Designing a nanobody against a PadR transcription regulator domain

How does a binder grip a surface that mixes charged side chains, tyrosine rings and exposed backbone? Polar groups give up water when buried and need new partners, while rings need something to lie against. Our target, a PadR N-terminal domain-containing protein from the Terrabacteria group, poses this problem.

Target sequence: MAATISTDLIRGHTDTVILNVLRQGDSYGYGIYKTIIELSGHQYELKEATLYTAFRRMEQEGCIVSYWGDETSGGRRKYYRITDKGLETYEKNIKDWCLAKKILDKLVLNRIDQEGMGGHETE

Starting nanobody: QLQLVESGGGLVQAGGSMRLSCAASGSIKNYAMGWHRQAPGKQRELVAAIGRVRTKYDDSVKGRFTISRDNTKNTVYLQMNSLKVEDTAVYYCARFFGGLWDPDYWGQGTQVTVSS

Predicted starting complex, target first:
């Protein structure tokens, strides 16, 4: 059975994942969807409905903008572009992610770090 | 519709250098751009790509080729140094969508021939 990540474990990171894709260059909905699947090694599929809900919210928040691209075969595509606010949000989210990993290691794995305080009181 | 026109190809001796240019008919600043090549009888393969924050090179050209861009001229460049006979191919400029470096527009290609 292929390992896939629980939706609950990735919840709250959807915006960061989308912003990471768009910070390299503009893309469109299916392109972003496909990119997320491939970047995860096919271990995560962000469903299209969830993706487009995130687009609407991030556009309202000013993290992305949308525009209609040039015609390709079959019709016009709606493209998304990361804004300066989106780039700042991405960078803040990465810093928060690094901190969260350290905290979760302590809380979930019972990892007892060398605090340097000298005290190792239980209870 | 975006058009991509490559130039700068031709014949060069092994060990030599060549610079390819790709002129875009529209703005490229918000897109990842790059180069693919297709040798006779082979599939088209990624050579180099340049996004907003990082570049990517195929292992076979790393250290010899340099991709760059001039967004004010809507132009992408590929500087090719220390050319080898196996670099012989048609080189295609491409515009990519998003983080996988997947192309959505291609140029018509320019021939690069490296002779021994």
């Amino acid at each position: 059975m292929a390992a896939t990540i629980s939706t609950d474990l990735i919840r709250g990171h959807t915006d960061t994942v989308i912003l990471n894709v768009l910070r390299q260059g503009d893309s469109y909905g299916y392109g972003i969807y496909k990119t997320i699947i491939e970047l995860s090694g096919h271990q995560y599929e962000l469903k299209e409905a969830t993706l487009y809900t995130a687009f609407r919210r991030m556009e309202q928040e000013g993290c992305i903008v949308s525009y209609w691209g040039d015609e390709t075969s079959g019709g016009r595509r709606k493209y998304y572009r990361i804004t300066d606010k989106g780039l700042e949000t991405y960078e803040k989210n990465i810093k928060d992610w690094c901190l969260a990993k350290k905290i979760l290691d302590k809380l979930v794995l019972n990892r007892i770090d060398q605090e340097g305080m000298g005290g190792h009181e239980t209870e | 519709q975006l058009q991509l026109v490559e130039s700068g190809g031709g014949l060069v001796q092994a060990g030599g250098s060549m610079r390819l240019s790709c002129a875009a008919s529209g703005s490229i600043k918000n897109y990842a751009m790059g180069w693919h090549r297709q040798a006779p009888g082979k599939q088209r393969e990624l050579v180099a790509a340049i996004g907003r924050v990082r570049t990517k090179y195929d292992d076979s050209v790393k250290g010899r080729f340099t991709i760059s861009r001039d967004n004010t001229k809507n132009t992408v460049y590929l500087q090719m140094n220390s050319l080898k006979v196996e670099d012989t191919a048609v080189y295609y400029c491409a515009r990519f969508f998003g983080g996988l470096w997947d192309p959505d527009y291609w140029g018509q290609g320019t021939q690069v021939t490296v002779s021994s």

Every structure and outcome here is computed, and none has been confirmed by experiment. Numbering is sequential along each chain and follows no antibody scheme.

At the start, the binder's CDR1 loop meets target Asp26, Tyr67 and Arg81. CDR2 lies against target Arg23 and Gln24, and CDR3 reaches across target Tyr28 to the helix bearing Lys34, Thr35 and Glu38. Each mutant is built from and compared with the reference, the best design so far. All substitutions are in the binder.

1. Q: Is A32K+R54I+L100Y predicted to outperform the starting design? A: Yes, and it becomes the reference. Binder Lys32 rests against target Gln24, which alanine only grazes, while Ile54 removes a positive charge from beside target Arg23. Binder Tyr100 gives up leucine's contacts with the helix. Closer packing and less repulsion may explain the gain, but no substitution is tested alone.

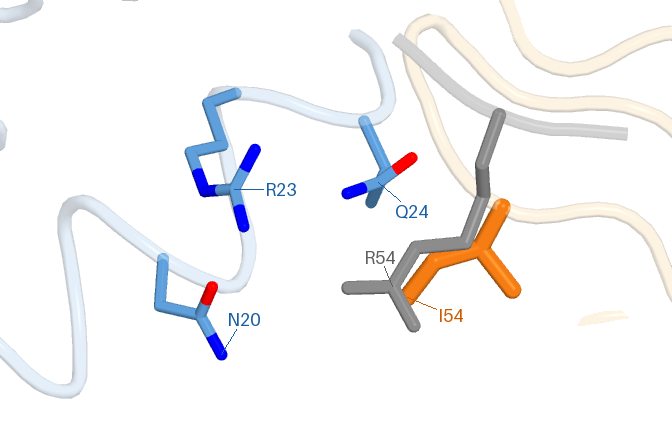
R54I beside target Arg23 and Gln24, with the old side chain gray, the new one orange and target residues blue. Dashes in these pictures mark polar contacts in a single prediction; the text goes by what most predictions agree on, which may be fewer bonds.

2. Q: Suppose we can afford only mutants that improve binding. Does N30W+R52T+I54L qualify? A: It doesn't; predicted binding falls sharply. In the reference, binder Asn30 and Arg52 pair their backbones with those of target Asp26 and Gln24. The mutant cannot be placed reliably, so disruption of those hydrogen bonds is only a guess.

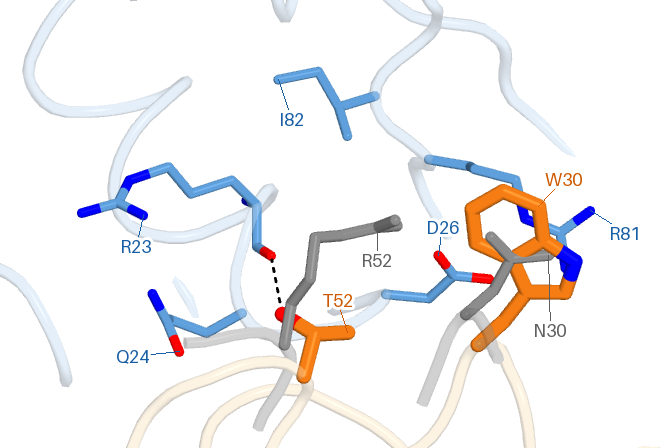
R52T and N30W near target Gln24, Asp26 and Arg81.

3. Q: In what direction, if any, would R52L+F96Q+W101R move binding? A: Steeply downward, by prediction, with no trustworthy arrangement of the complex. Binder Trp101 lies against target Lys34 and Glu38 in the reference, and Arg52 hydrogen-bonds to the backbone of target Arg23. Leucine's side chain cannot make that bond, which may contribute.

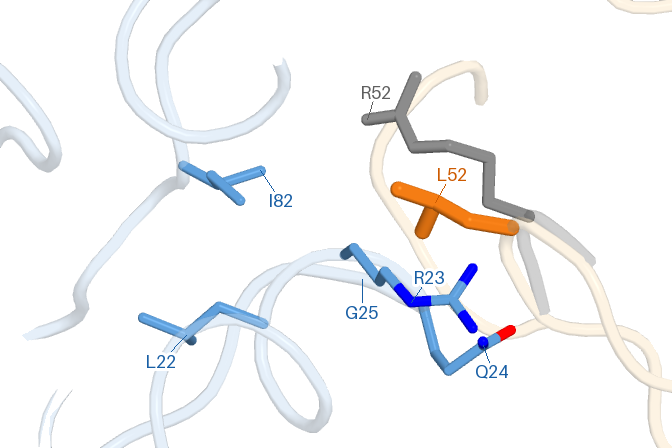
R52L overlaid on the reference pose, near target Arg23 and Gln24.

4. Q: Is F97T harmful or helpful? A: Helpful, the prediction says, and it is carried forward. Binder Thr97 keeps phenylalanine's backbone hydrogen bond to target Ser27 and its packing with Tyr28 and Tyr79, but no longer presses on Asp26. This lone substitution earns the credit, perhaps because a small polar side chain fits that polar loop more comfortably.

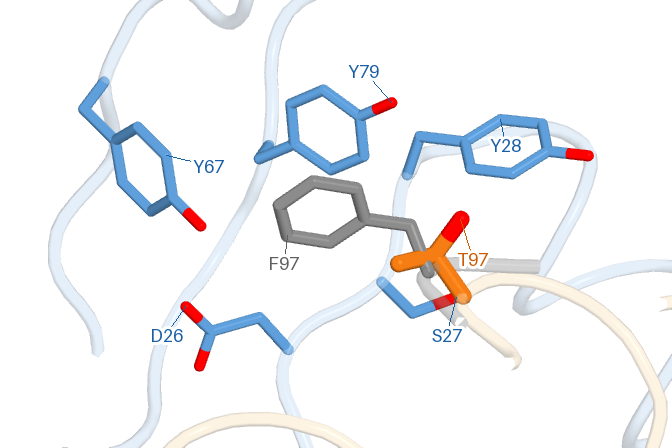
F97T among target Asp26, Ser27, Tyr28 and Tyr79.

5. Q: Is binding gained or reduced with K32A+F96M+T97F+Y100L? A: Reduced, as modelled. Binder Ala32 only brushes target Gln24, where lysine packs, and Phe97 lacks the backbone hydrogen bond to target Ser27. New hydrogen bonds from binder Gly98 and Asp102 apparently do not compensate.

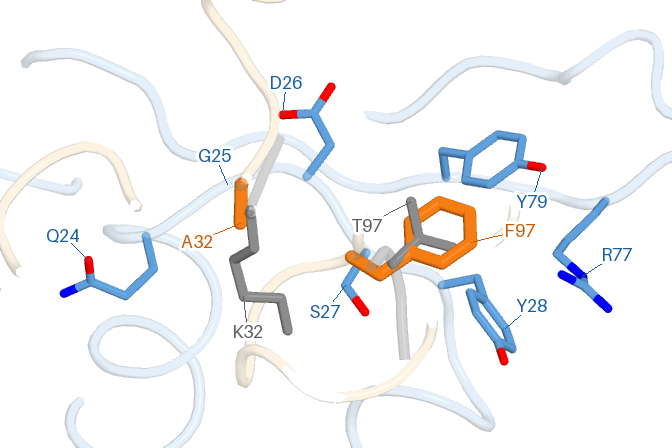
T97F and K32A near target Gln24, Ser27 and Tyr28.

6. Q: How does K29R+R52N+D102E bind compared with the reference? A: It is predicted to bind far more weakly. Binder Asn52 retains the backbone pairing with target Gln24 but loses arginine's packing. Binder residue 102 trades a salt bridge with target Lys34 for a hydrogen bond to Tyr28, while residue 29 has no stable contact either way. We cannot divide the blame.

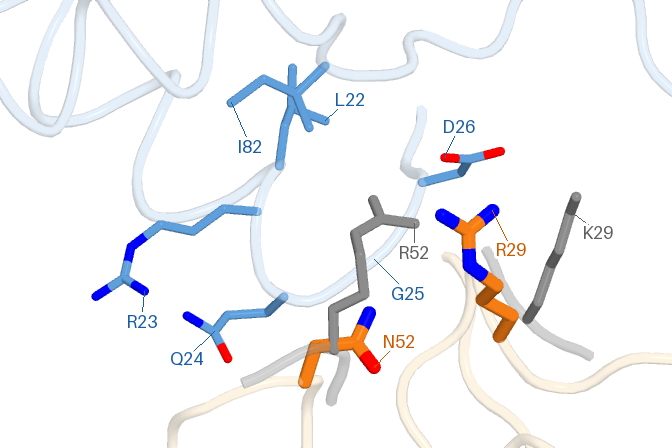
R52N and K29R with target Arg23, Gln24 and Asp26.

7. Q: Is it fair to expect K32A+R52N+F96L to outperform the reference? A: No; it is predicted to underperform. Binder Ala32 scarcely reaches target Gln24, and Asn52 keeps Gln24 but loses target Arg23. The unchanged binder Thr97 also lets go of target Ser27 and Tyr79, suggesting that the effects spread beyond the substituted positions.

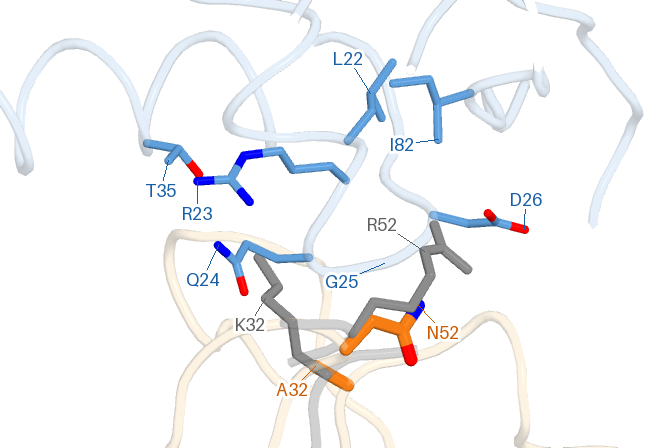
R52N and K32A near target Arg23, Gln24 and Gly25.

8. Q: If only improved binding earns a place, does R52G+T97F+W101F qualify? A: It doesn't; computed binding drops a long way, and no dependable pose emerges. Glycine removes the binder side chain that lies along target Arg23 and Gln24, and T97F reverses an earlier gain. Either could matter, as could shrinking the ring beside target Glu38.

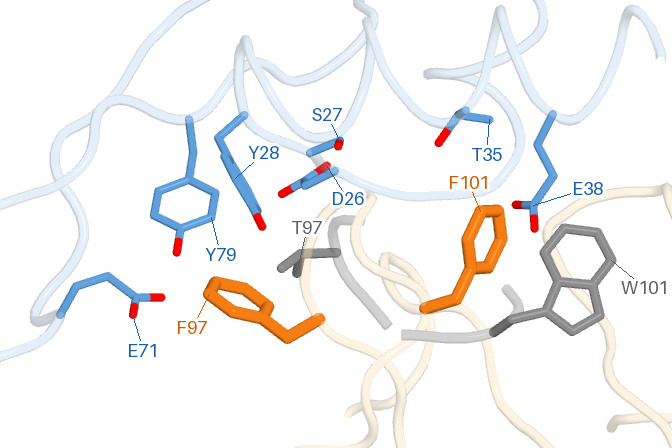
T97F and W101F near target Tyr28, Glu38 and Tyr79.

9. Q: Which way, if any, does Y31H+R52N+Y100L+W101F move binding? A: Downward, in the prediction. Binder His31 stays against target Asp26 but loses tyrosine's hydrogen bond to Tyr67, plausibly through shorter reach. Binder residues 52 and 101 lose target Arg23 and Glu38, respectively. Fresh contacts from binder Leu100 to target Glu38 and Leu39 seem insufficient to offset this.

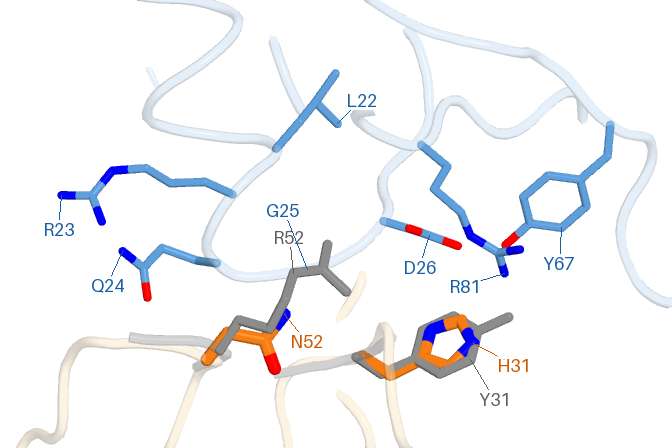
R52N and Y31H near target Gln24, Asp26 and Tyr67.

10. Q: Does N30Q+R52Q+G98R help or harm? A: It greatly harms predicted binding, leaving the mutant's placement uncertain. In the reference, binder Gly98 skims target Ser27, Tyr28, Gly31 and Thr35, so arginine may find no room. The other substitutions alter residues that pair with the target's backbone and are suspects too.

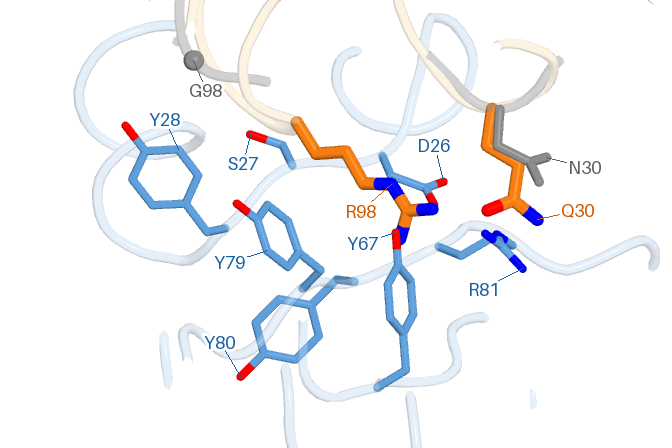
G98R and N30Q overlaid on the reference pose, near target Asp26, Tyr28 and Arg81.

11. Q: Do we gain or lose binding with K32A+T97F+Y100L? A: We lose a great deal, as computed. Binder residue 32 withdraws from target Gln24, and residue 97 keeps Tyr28 but loses Ser27 and Tyr79 on the target. Mutant 5 differs only by F96M and suffers less, although its Met96 has no lasting target contact to explain why.

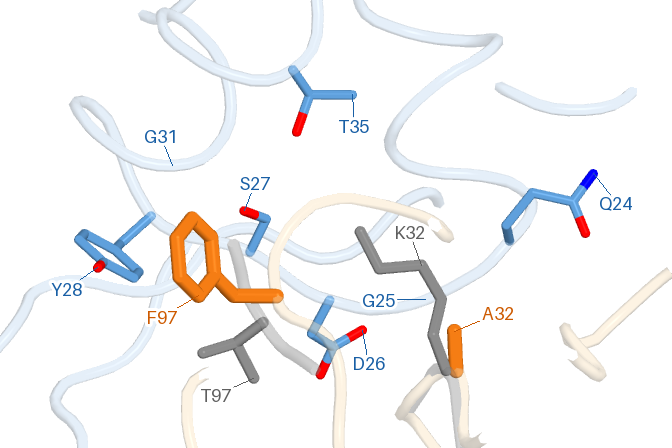
T97F and K32A with target Gln24, Ser27 and Tyr28.

12. Q: How does G51A+F96L+D102E+Y105F compare with the reference? A: It is predicted to bind more tightly, and all four substitutions are carried forward. Binder Ala51 settles against target Gln24, which glycine hardly meets, and Phe105 picks up target Glu71. Binder Glu102 preserves the salt bridge to target Lys34, despite approaching the like-charged Glu38. Elsewhere, binder Tyr31 and Arg95 gain contacts with target Tyr79, so the benefit may be widely shared.

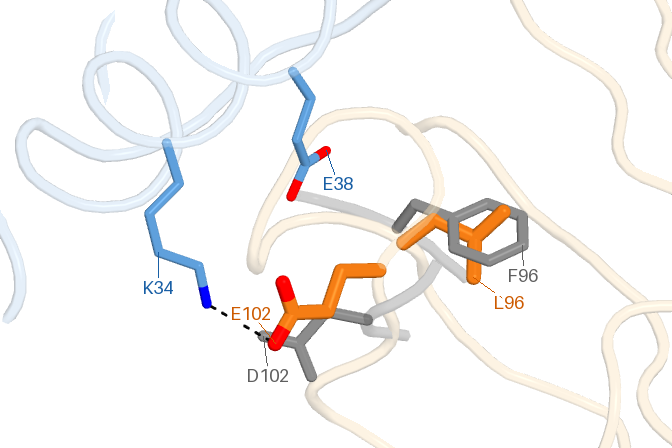
D102E and F96L, shown with target Lys34 and Glu38.

13. Q: Should we expect I54A+Y100W+D104W+F105N to outperform the reference? A: No; it is predicted to underperform badly, with no credible pose. In the reference, binder Tyr100 now lies on target Thr35, Glu38 and Leu39, and Asp104 bonds to target Tyr28 and Arg77. Two tryptophans might crowd these sites, while the smaller residues at 54 and 105 might sacrifice packing.

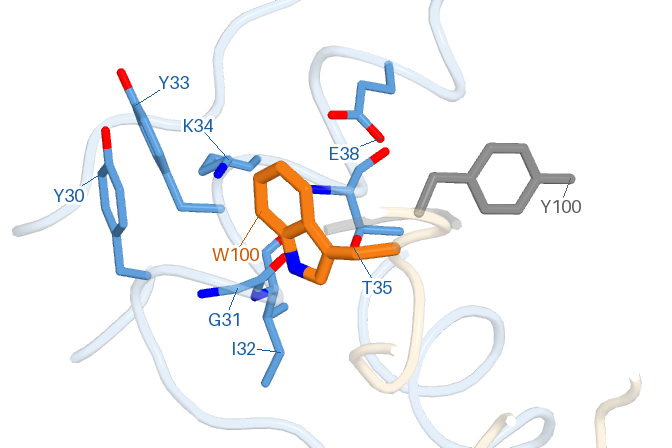
Y100W overlaid on the reference pose, near target Lys34, Thr35 and Glu38.

14. Q: With a budget only for improvements, do we take K32A+R52I+G99Y? A: We don't; modelled binding plunges, and the complex is too uncertain to inspect. Binder Lys32 and Arg52 both pack with target Gln24 in the reference, while Gly99 makes a backbone hydrogen bond to target Thr35. A tyrosine could obstruct that close approach.

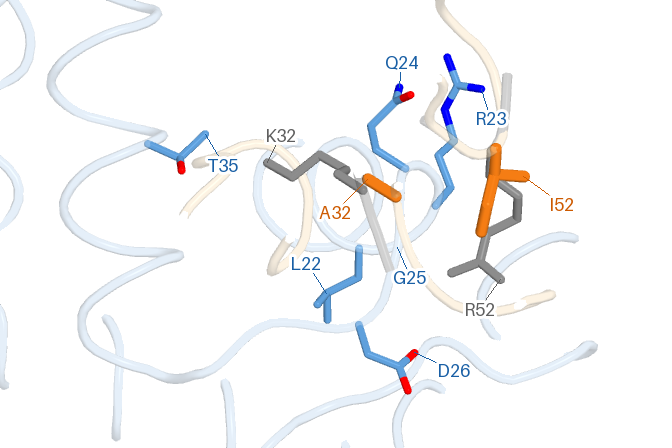
R52I and K32A near target Arg23, Gln24 and Asp26.

15. Q: In what direction, if any, does I54W+R95L+E102M shift binding? A: Far downward, by prediction. Binder Trp54 still engages target Gln24, but Leu95 loses arginine's hydrogen bond to target Tyr79. Binder Met102 replaces the salt bridge to target Lys34 with a backbone hydrogen bond. Nonpolar side chains probably serve these polar partners poorly.

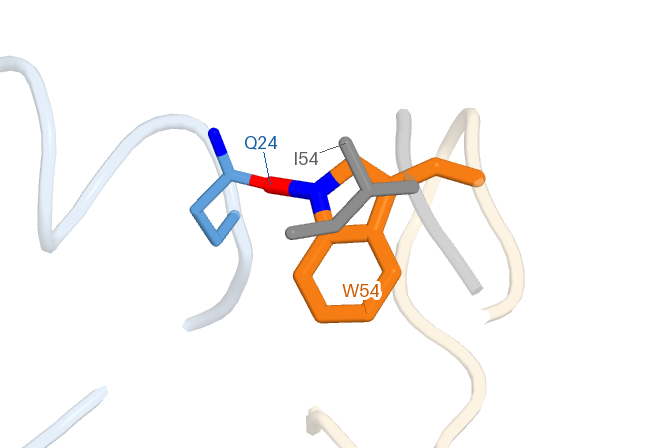
I54W beside target Gln24.

16. Q: Is N30G+T97F+E102D+F105Y helpful or harmful? A: Very harmful to predicted binding, and no reliable placement is found. Three substitutions undo parts of earlier gains. The other strips away the side chain of binder Asn30, which rests on target Arg81, and may also make CDR1 more flexible.

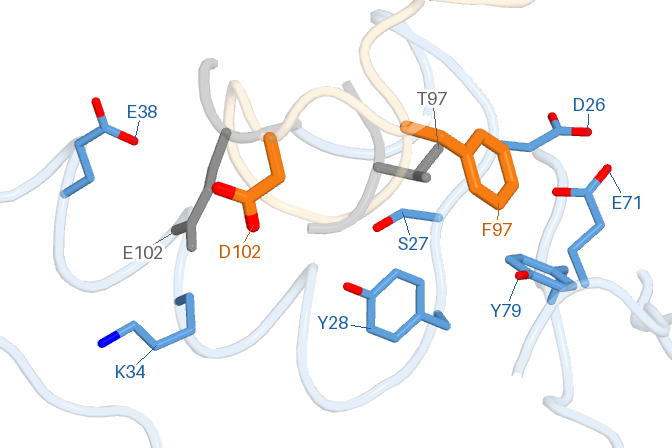
T97F and E102D near target Ser27, Lys34 and Tyr79.

17. Q: Is binding gained or reduced with A51G+Y100L+D104A? A: Neither; predicted binding is about the same, so the reference stays. Binder Leu100 covers the same target helix residues as tyrosine, while Gly51 eases away from target Gln24. Binder Ala104 touches target Tyr28 but forfeits aspartate's hydrogen bond to it and the salt bridge to Arg77. Those bonds appear dispensable, unless another substitution compensates.

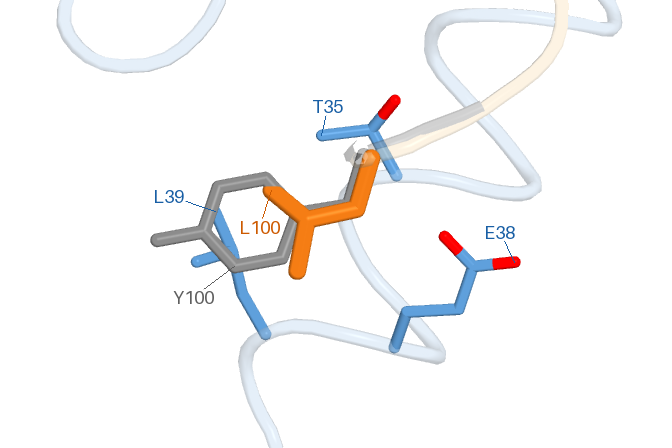
Y100L beside target Thr35, Glu38 and Leu39.

18. Q: How does A51G+R52N+D104T bind relative to the reference? A: More tightly, as modelled, and it becomes the reference. Binder Asn52 holds target Gln24 while shedding arginine's other contacts, including the salt bridge to Asp26. Binder Gly51 and Thr104 only graze the target. Meanwhile, binder Thr97 gains a hydrogen bond to target Tyr79, and Gly98 gains a backbone bond to target Ser27, suggesting better seating of CDR3. R52N also occurs in losing mutants, so its value may depend on its company.

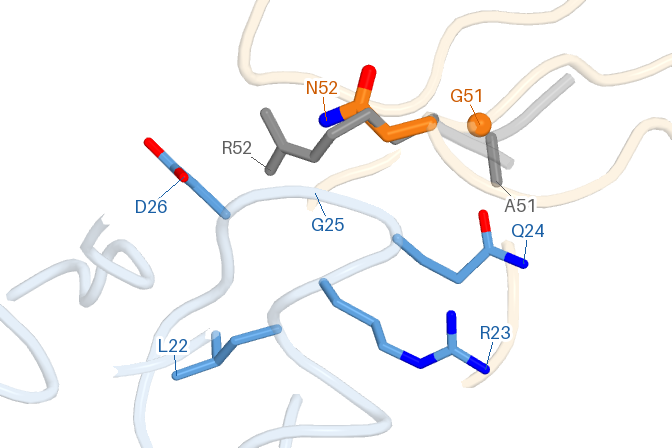
R52N and A51G near target Arg23, Gln24 and Asp26.

19. Q: Is T104M expected to outperform the reference? A: No; predicted binding is far weaker. Both side chains make only glancing contact with target Arg77 and Tyr79. With methionine, however, binder Thr97 and Gly98 lose their backbone hydrogen bonds to target Ser27, and Thr97 loses its bond to Tyr79. This single substitution is responsible, perhaps because its longer side chain unsettles CDR3.

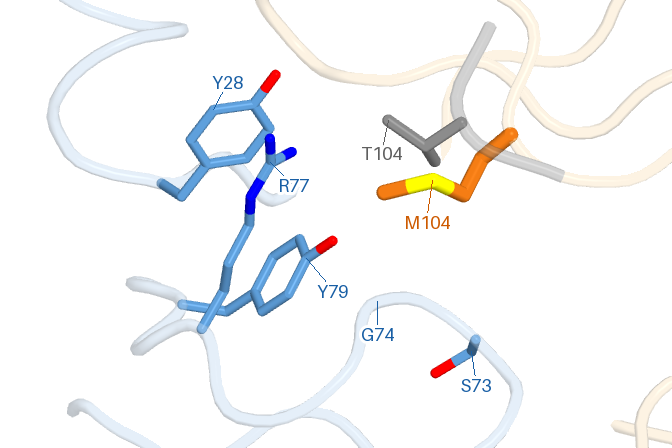
T104M near target Tyr28, Arg77 and Tyr79.

The best design overall is mutant 18, which differs from the start by A32K+R52N+R54I+F96L+F97T+L100Y+D102E+D104T+Y105F. It is predicted to bind far better than the starting nanobody, and its interface is modelled with confidence.

Final sequence: QLQLVESGGGLVQAGGSMRLSCAASGSIKNYKMGWHRQAPGKQRELVAAIGNVITKYDDSVKGRFTISRDNTKNTVYLQMNSLKVEDTAVYYCARLTGGYWEPTFWGQGTQVTVSS

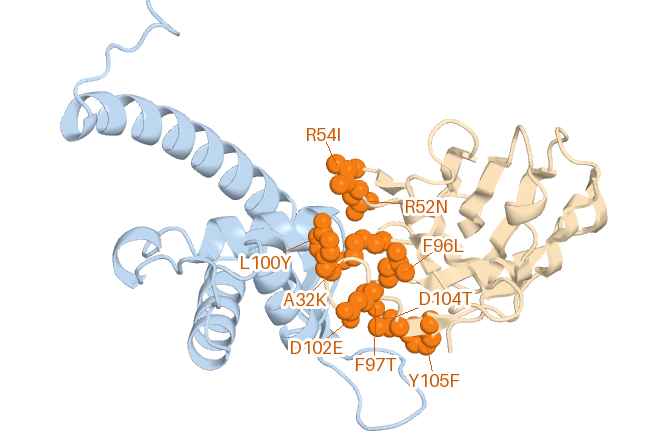
The whole final complex, with the target pale blue, the binder pale orange and side chains that differ from the start as orange spheres.

What, then, does this target want? The predictions favor a binder that hydrogen-bonds along target Gln24 to Ser27, largely through backbone interactions involving binder positions 30, 52, 53, 97 and 98. Small, polar threonine at 97 has the most direct support. Binder Lys32 packs with target Gln24, Asn30 with Arg81, and Tyr31 reaches Tyr67, though none is tested alone. Binder position 52 accepts arginine or, in a suitable setting, asparagine.

Along the target helix, the favored designs keep glycine at binder position 99, a packing side chain at 100 (tyrosine, or apparently leucine), and an acid at 102 facing target Lys34. They also retain binder Trp101 and Arg95, which finally meet target Gln24 and Asp70, and have no positive charge at 54 beside target Arg23.

The predictions disfavor phenylalanine at binder position 97 and methionine at 104. More tentatively, they argue against bulky replacements for Gly98 and Gly99, and against nonpolar residues at 95 and 102. Even a residue that hardly meets the target can matter, so judge each side chain also by what happens to its neighbours' hydrogen bonds.